The target is the protein component of ribonuclease P from Hahellaceae.

Target sequence: MGMNESFPRVARLLAKRDFSTVFEDNHFKRNAPQVLMLCHRPADPDQASGSRLGVIVAKKQVKRAHERNRLKRLAREQFRVLRSELPTADIVMLFRHPAQFCSNAELSEILRKHLLGLQRKYQDVQASLESQ

Starting minibinder sequence: SKEMEEYFRKIIEDVLNELLASKLEDEARIIAEYAKKYGLSPDVSELVSIGVDVINDPDIAKDRKSTMEMMINIIVKRILKERQ

Predicted starting complex, target first:
């Protein structure tokens, strides 16, 4: 995990167009006081390179740079740990003011629950298609 | 329609400009007043709040005008989708 814990470029949601798409058309959303998660599934997930993550921490919400960096690191770590288990989706995590007051453990659990909610949604869709 | 799209684009531009100019007023109150006046859903109101945060952050919005135009487009498309 150490040397390979870097956040690979292929897993990063980098383009403005990609962020716009997630905001315009999110198929799954998890909202908590600390963090909003929006998810967009591509039309052809088999041609996508897997799940990607974009993280937004505005200065208006979290003033101190080291706190913004902490939140980004926690989000990327939870995503990296779970990425292979997630359905193919573009994911935006937007942090709010209360997030900075959470311990690393508390926030990691919230982030984990958000990501597992996406996984559960995919399982429910798959079960519905199989019952037809 | 193009007419409804342009109508809401002007409304959202006015809302964002007022919120970005506000230094003494609670942004949540201003958003609530516009939501009441124009019937904006909680989801649209949330996007407006996100827009203010993003547009007003130079590390996120390298080009403020371009970012504002992107957020207006996102919000208007959401309003039109909700009205289908």
């Amino acid at each position: 995990m150490g040397m390979n814990e870097s956040f690979p470029r292929v897993a990063r949601l980098l383009a403005k167009r990609d962020f716009s798409t997630v905001f315009e058309d999110n198929h799954f959303k998890r909202n908590a006081p600390q963090v909003l998660m929006l998810c967009h599934r591509p039309a052809d997930p088999d041609q996508a390179s897997g799940s990607r993550l974009g993280v937004i921490v505005a200065k208006k919400q979290v003033k101190r740079a080291h706190e913004r960096n902490r939140l980004k690191r926690l989000a990327r770590e939870q995503f990296r740990v779970l990425r292979s288990e997630l359905p193919t989706a573009d994911i935006v995590m937007l942090f709010r003011h209360p997030a900075q007051f959470c311990s690393n453990a508390e926030l990691s659990e919230i982030l984990r629950k958000h990501l597992l909610g996406l996984q559960r949604k995919y399982q429910d869709v798959q079960a519905s298609l199989e019952s037809q | 329609s193009k007419e409804m799209e342009e109508y809401f684009r002007k409304i959202i531009e006015d809302v964002l400009n007022e919120l970005l100019a506000s230094k003494l007023e609670d942004e949540a109150r201003i958003i609530a007043e516009y939501a009441k006046k124009y019937g904006l859903s909680p989801d649209v109101s949330e996007l407006v709040s996100i827009g203010v945060d993003v547009i007003n952050d130079p590390d996120i919005a390298k080009d403020r005008k371009s970012t504002m135009e992107m957020m207006i487009n996102i919000i208007v498309k959401r309003i039109l989708k909700e009205r289908q």

Every structure and every verdict on binding here comes from computation, and none from experiment.

In the starting design, binder loop residue Asp59 rests against target Lys59 and forms a salt bridge with it. What does the replacement D59N do?

Predicted affinity falls sharply, so the starting design remains the reference, the best design so far, on which each variant is built and against which it is judged. The variant cannot be placed reliably on the target. Since asparagine is close to aspartate in size, the lost negative charge is the likely cause.

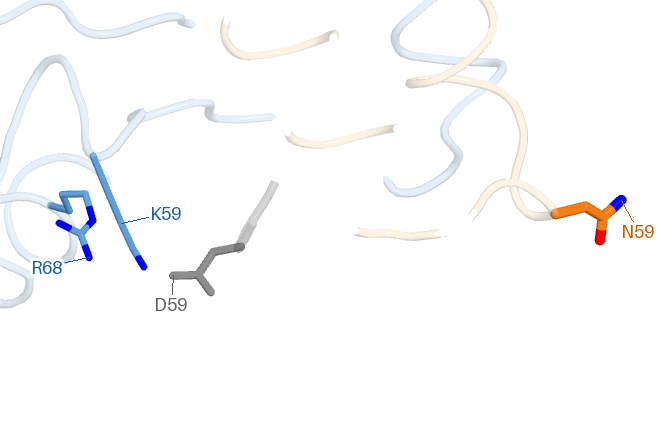
D59N overlaid on the reference pose near target Lys59 and Arg68, with the old side chain gray, the new one orange and target residues blue. In every panel, a dashed line is a polar contact in that particular model; a bond that most other predictions lack is treated as absent in the text.

Glu46, on binder helix 3, forms salt bridges with target Lys29 and Arg96. How does E46R fare?

It is far inferior by the score, and its position on the target is uncertain. Reversing the charge probably turns attraction to this basic patch into repulsion.

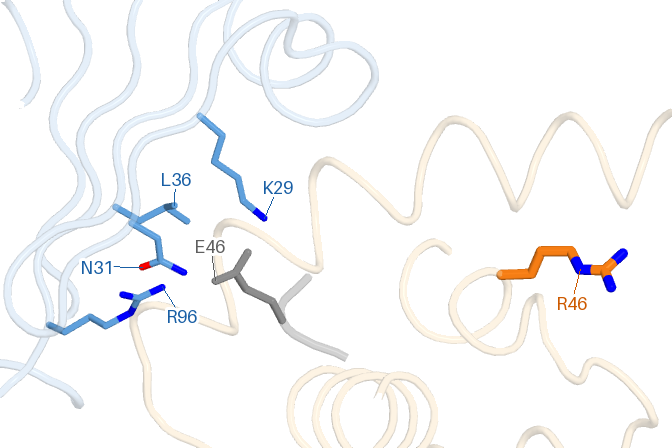
E46R overlaid on the reference pose, with target Lys29, Asn31, Leu36 and Arg96.

One turn along the helix, binder Ile50 sits against target Phe23 and Leu94. What follows from I50R?

The variant is predicted to bind much more weakly, and no dependable binding mode emerges. Burying a long, charged side chain against these nonpolar residues is probably costly.

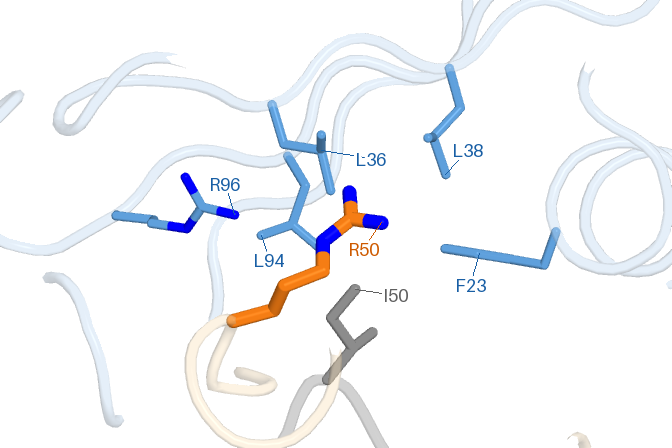
I50R overlaid on the reference pose, with target Phe23, Leu36, Leu38, Leu94 and Arg96.

Leu40 lies in a binder loop and makes no lasting contact with the target. Does L40F matter?

Predicted binding is greatly reduced, and the variant has no trustworthy placement. Interface contacts do not explain this, though the larger ring might disturb the binder's own fold.

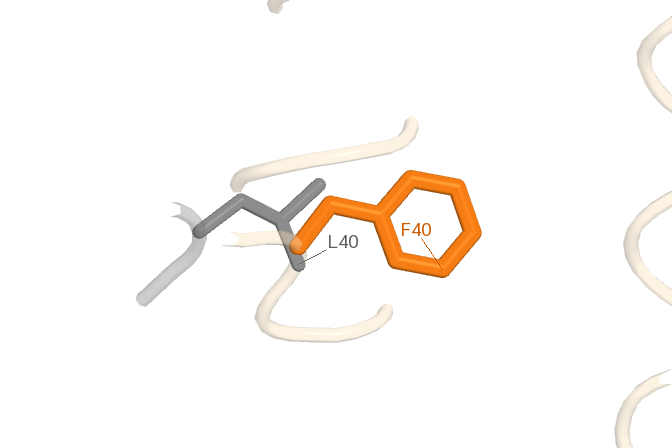
L40F, with no target residue near enough to draw.

Asp53, on binder helix 3, makes a salt bridge with target Lys60 and a hydrogen bond to Gln61. What is the effect of D53Y?

Predicted affinity rises greatly, and this variant becomes the reference. Tyr53 still hydrogen-bonds to target Gln61 and lies against Ala58, Gln61, Leu94 and Arg96. Binder Asn56 also gains hydrogen bonds to the backbone of target Lys59 and Lys60. The ring plausibly covers surface that aspartate cannot reach, which together with the new backbone bonds seems to outweigh the lost salt bridge.

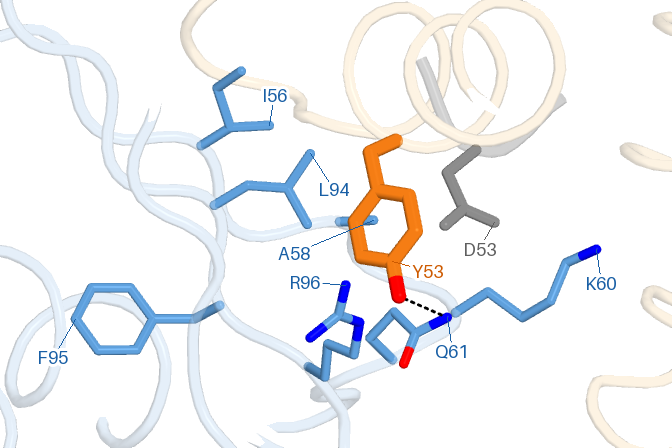
D53Y among target Ala58, Lys60, Gln61, Leu94 and Arg96.

With Tyr53 in place, what happens when I50V shortens the binder side chain that meets target Phe23 and Leu94?

The variant is far inferior by the score, and Ile50 stays. Valine touches the same target residues, but binder Pro58 loses its contact with target Lys59. The local contacts do not explain so large a drop; in this particular design, the replacement may shift how the binder sits.

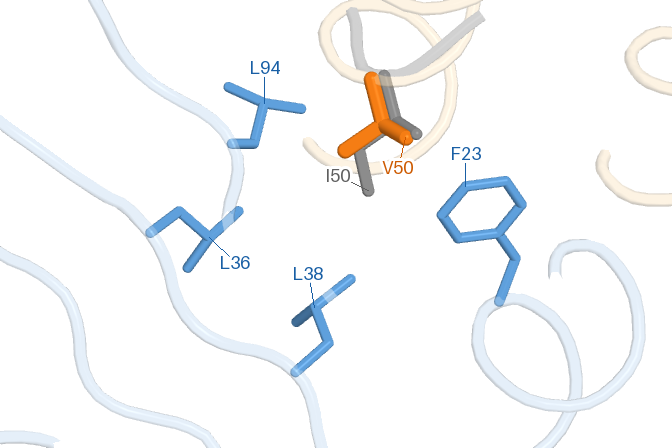
I50V beside target Phe23, Leu36, Leu38 and Leu94.

Leu20, on binder helix 1, only grazes target Lys60. How does L20D compare with the reference?

Predicted binding is essentially unchanged, and the replacement is not kept. Asp20 hydrogen-bonds to target Lys60 through its backbone, while binder Asn56 loses hydrogen bonds to the backbone of target Lys59 and Lys60. The new charge forms no salt bridge, and the gain and losses may cancel.

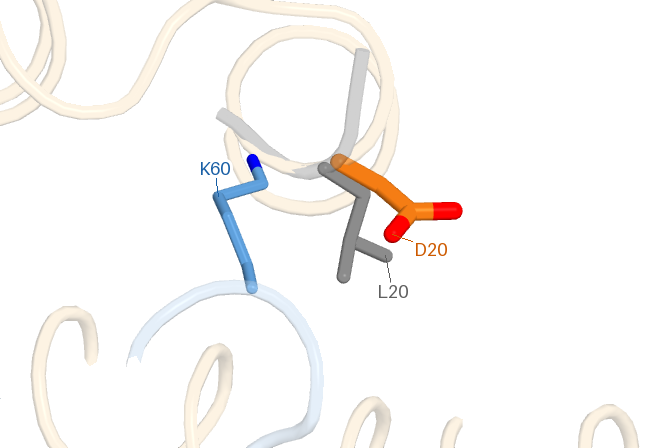
L20D near target Lys60.

Val54, on binder helix 3, leans on target Phe23. What comes of V54T, which exchanges a methyl group for a hydroxyl?

The variant is predicted to bind more tightly and becomes the reference, now carrying Tyr53 and Thr54. Threonine makes only light contact with target Phe23 and Ile56, so the contacts leave the improvement unexplained.

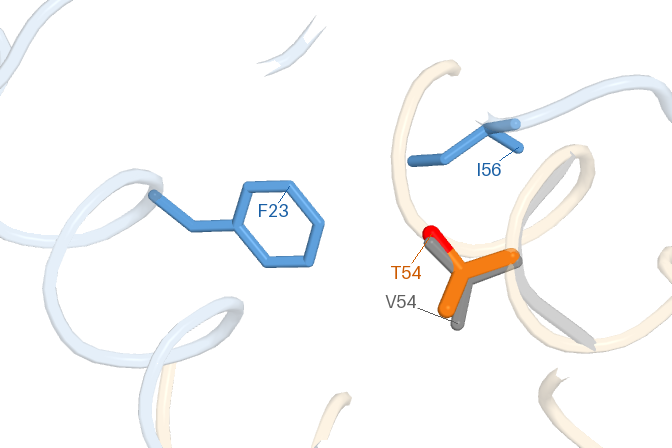
V54T next to target Phe23 and Ile56.

Val15, on binder helix 1, has no persistent contact with the target. What does V15L do?

Predicted affinity holds about level, and Val15 is retained. Leucine does not engage the target either, and the binder presumably accommodates the extra carbon.

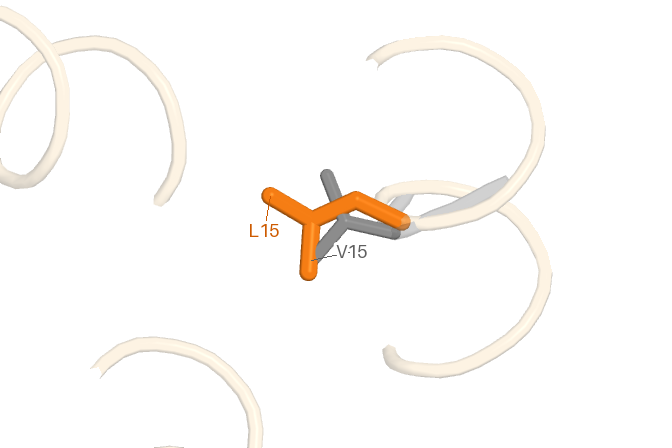
V15L, with no target residue within drawing range.

Asn56, on binder helix 3, touches target Ala58 and Lys59 and hydrogen-bonds to the backbone of Lys59 and Lys60, including a backbone-to-backbone bond with Lys59. How does N56Q fare?

It is about even with the reference by the score and is set aside. Gln56 lies against target Ala58 and Lys60, keeping the backbone-to-backbone bond with Lys59 and a bond to the Lys60 backbone. The longer amide is probably tolerated because much of this pairing survives.

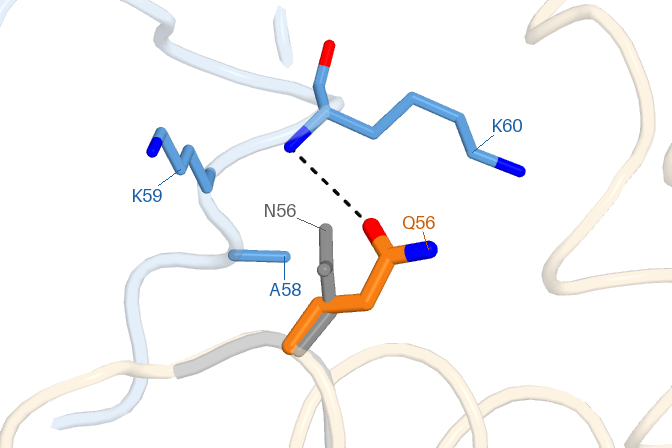
N56Q alongside target Ala58, Lys59 and Lys60.

Glu27, on binder helix 2, forms a salt bridge with target Lys60. What results from E27H?

Predicted binding stays much the same, and the reference stands. His27 only brushes target Lys60, and binder Leu24 loses contact with that lysine, while the backbone of binder Leu20 gains a hydrogen bond to it. Either the salt bridge contributes little or the new bond may compensate.

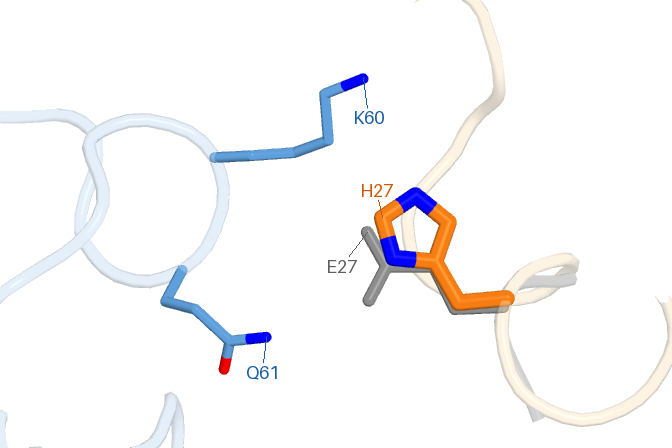
E27H near target Lys60 and Gln61.

Binder Asn56 presents a neutral amide to the target loop from Ala58 to Lys60. What if N56D puts a negative charge there?

There is no appreciable change in predicted affinity, so Asn56 remains. Aspartate reproduces the contacts with target Ala58 and Lys59 and the hydrogen bonds to the loop's backbone, without a salt bridge to either lysine. Backbone pairing appears to matter more here than charge.

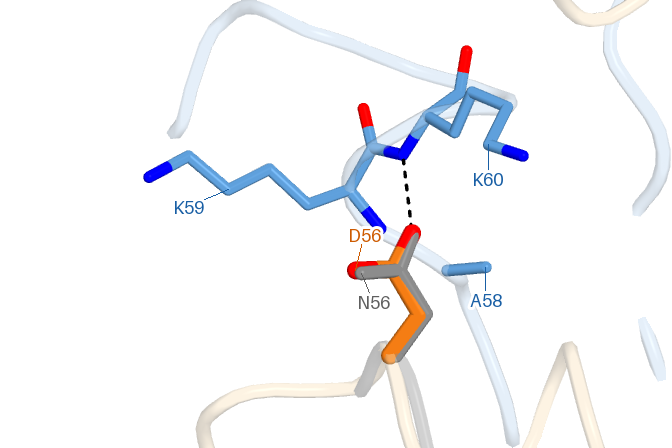
N56D alongside target Ala58, Lys59 and Lys60.

Binder Ile50 offers a hydrocarbon surface to target Phe23 and Leu94. How does I50D perform?

Predicted affinity falls steeply, and the variant is dropped. Asp50 still meets both residues. Elsewhere, binder Thr54 and Asp57 settle against target Ile56 and binder Arg78 bonds to the backbone of target Phe23, while binder Asn56 no longer rests on target Lys59 and binder Thr67 loses its hydrogen bond to target Lys16. Stripping water from a carboxylate at a nonpolar patch probably costs more than the new contacts repay.

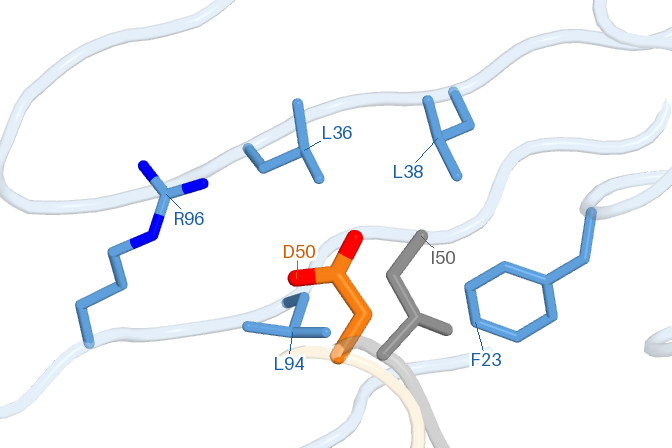
I50D facing target Phe23, Leu36, Leu38, Leu94 and Arg96.

Binder Tyr53 contacts target Ala58, Gln61, Leu94 and Arg96 and hydrogen-bonds to Gln61. What happens when Y53F removes its hydroxyl?

The variant is predicted to bind about as tightly as the reference, which keeps tyrosine. Phe53 loses the hydrogen bond but touches the same residues, suggesting that the aromatic ring supplies most of the benefit at this position.

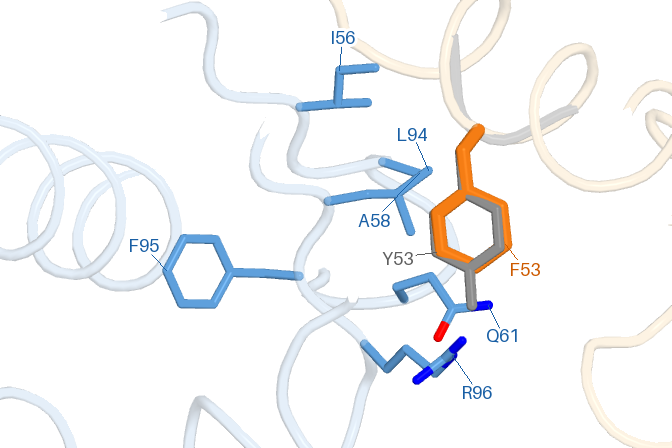
Y53F among target Ala58, Gln61, Leu94 and Arg96.

Binder Thr54 lightly touches target Phe23 and Ile56. What does the bulkier replacement T54F do?

Predicted binding is effectively unchanged, and Thr54 stays. Phe54 reaches target Lys16, Phe19, Phe23 and Ile56, but binder Ile74 loses contact with target Phe23, and binder Asn56 stops resting on target Lys59. The ring seems to win its contacts at the expense of others.

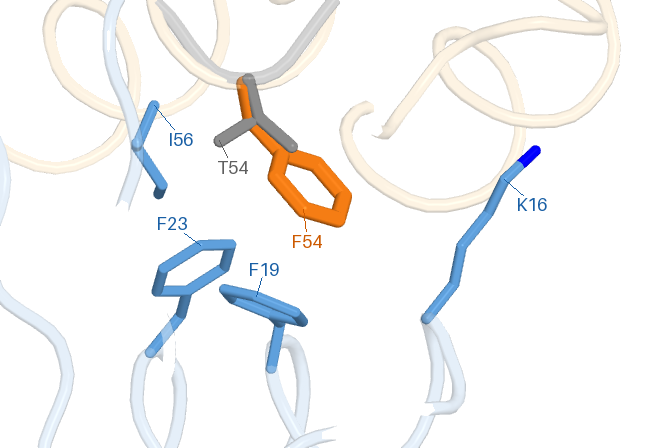
T54F with target Lys16, Phe19, Phe23 and Ile56.

Binder Glu27 pairs its charge with target Lys60. How does E27Q, neutral but similar in shape, compare?

By the score it is neither superior nor inferior, and it is not carried forward. Gln27 skims target Lys60 and Gln61. As with histidine, binder Leu20 gains a backbone hydrogen bond to target Lys60 while binder Leu24 loses touch with it. Both variants suggest that this salt bridge is dispensable.

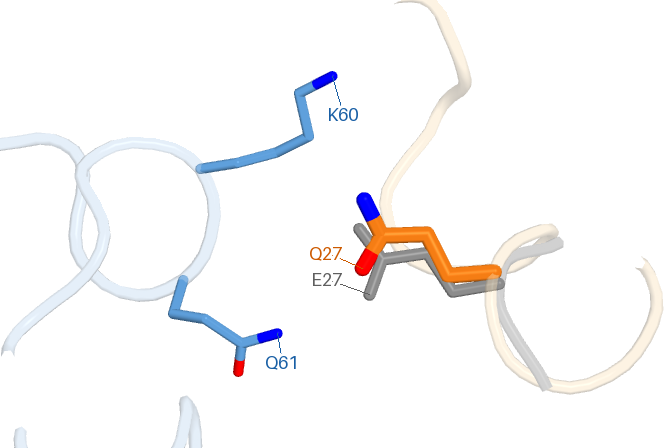
E27Q near target Lys60 and Gln61.

In the reference, binder loop residue Asp57 touches target Val57, hydrogen-bonds to its backbone and forms a salt bridge with target Lys72. What follows from D57Q?

Predicted binding is strongly reduced, so Asp57 is kept. Gln57 instead bonds to the backbone of target Val55 and lies against Ile56. Binder Ser22 and Glu27 gain contacts with target Lys60, while binder Leu24 loses its own, and binder Asn56 loses packing and a hydrogen bond at target Lys59. The longer, uncharged side chain probably both forfeits a useful salt bridge and shifts the neighboring loop pairing.

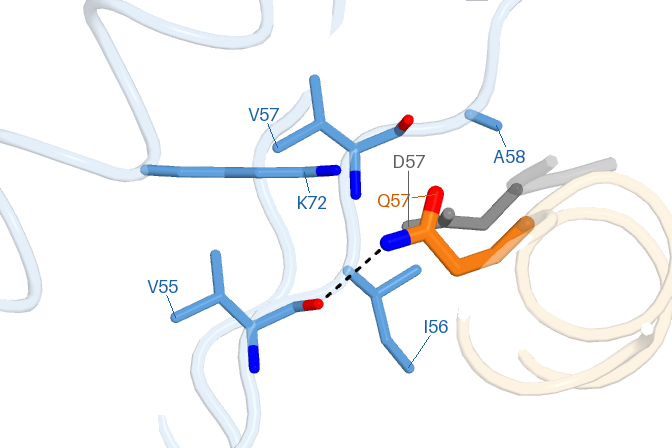
D57Q with target Val55, Ile56, Val57, Ala58 and Lys72.

Binder Ile50 still meets target Phe23 and Leu94. What does I50V do in a reference that has Thr54 in place of Val54?

This time predicted affinity is about unchanged, and the reference keeps isoleucine. Val50 again touches both target residues, now with no contact lost elsewhere. Position 54 is one helical turn away and may influence whether valine fits, though the contrast could also reflect variability in the prediction.

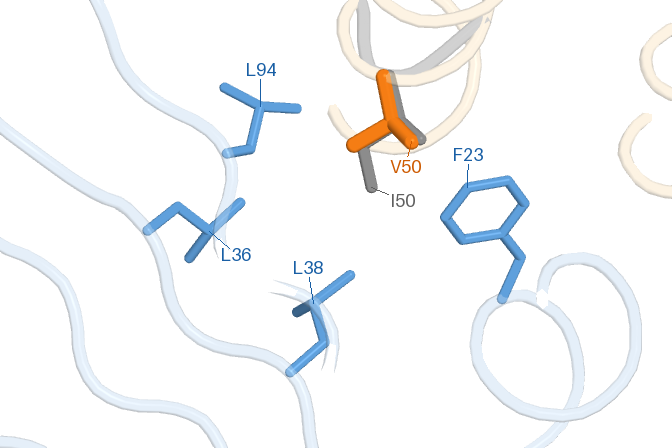
I50V beside target Phe23, Leu36, Leu38 and Leu94.

The best design overall carries D53Y and V54T. It is far superior to the starting design by the score, and its interface is predicted with confidence.

Final sequence: SKEMEEYFRKIIEDVLNELLASKLEDEARIIAEYAKKYGLSPDVSELVSIGVYTINDPDIAKDRKSTMEMMINIIVKRILKERQ

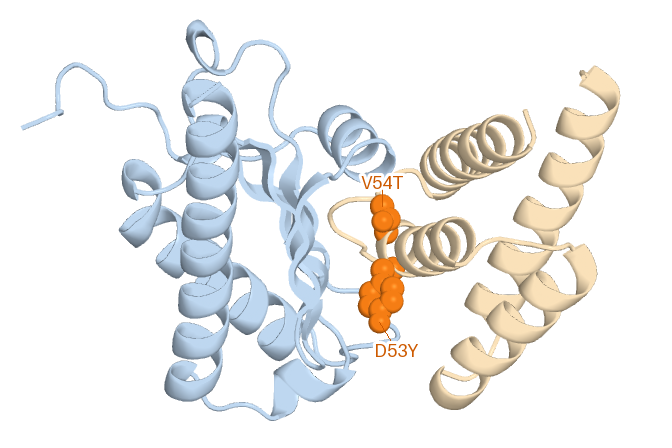
The final complex, with the target pale blue, the binder pale orange and the side chains that differ from the start as orange spheres.

The predictions favor a binder that covers the target's nonpolar patch at Phe23 and Leu94. Binder position 50 needs a hydrophobic side chain, with isoleucine more dependable than valine. Position 53 favors an aromatic ring, tyrosine or phenylalanine, against target Ala58, Gln61, Leu94 and Arg96. At position 54, threonine is favored over valine, and phenylalanine does about as well as threonine. Binder Met70, Met71 and Ile74 extend the modelled interface along the target helix from Lys16 to Glu24, though no variant tests them.

Around this center, the predictions favor acidic residues at binder positions 46, 57 and 59. In the final complex, Glu46 pairs with target Lys29, and Asp57 and Asp59 with target Lys72. Binder position 56 holds the backbone of the target's Lys59 loop with asparagine, glutamine or aspartate alike, and position 27 can do without its charge. The changes to avoid are a charge of either sign at binder position 50, charge reversal at 46, neutral amides at 57 or 59, and phenylalanine at 40, even though the leucine there makes no steady contact with the target.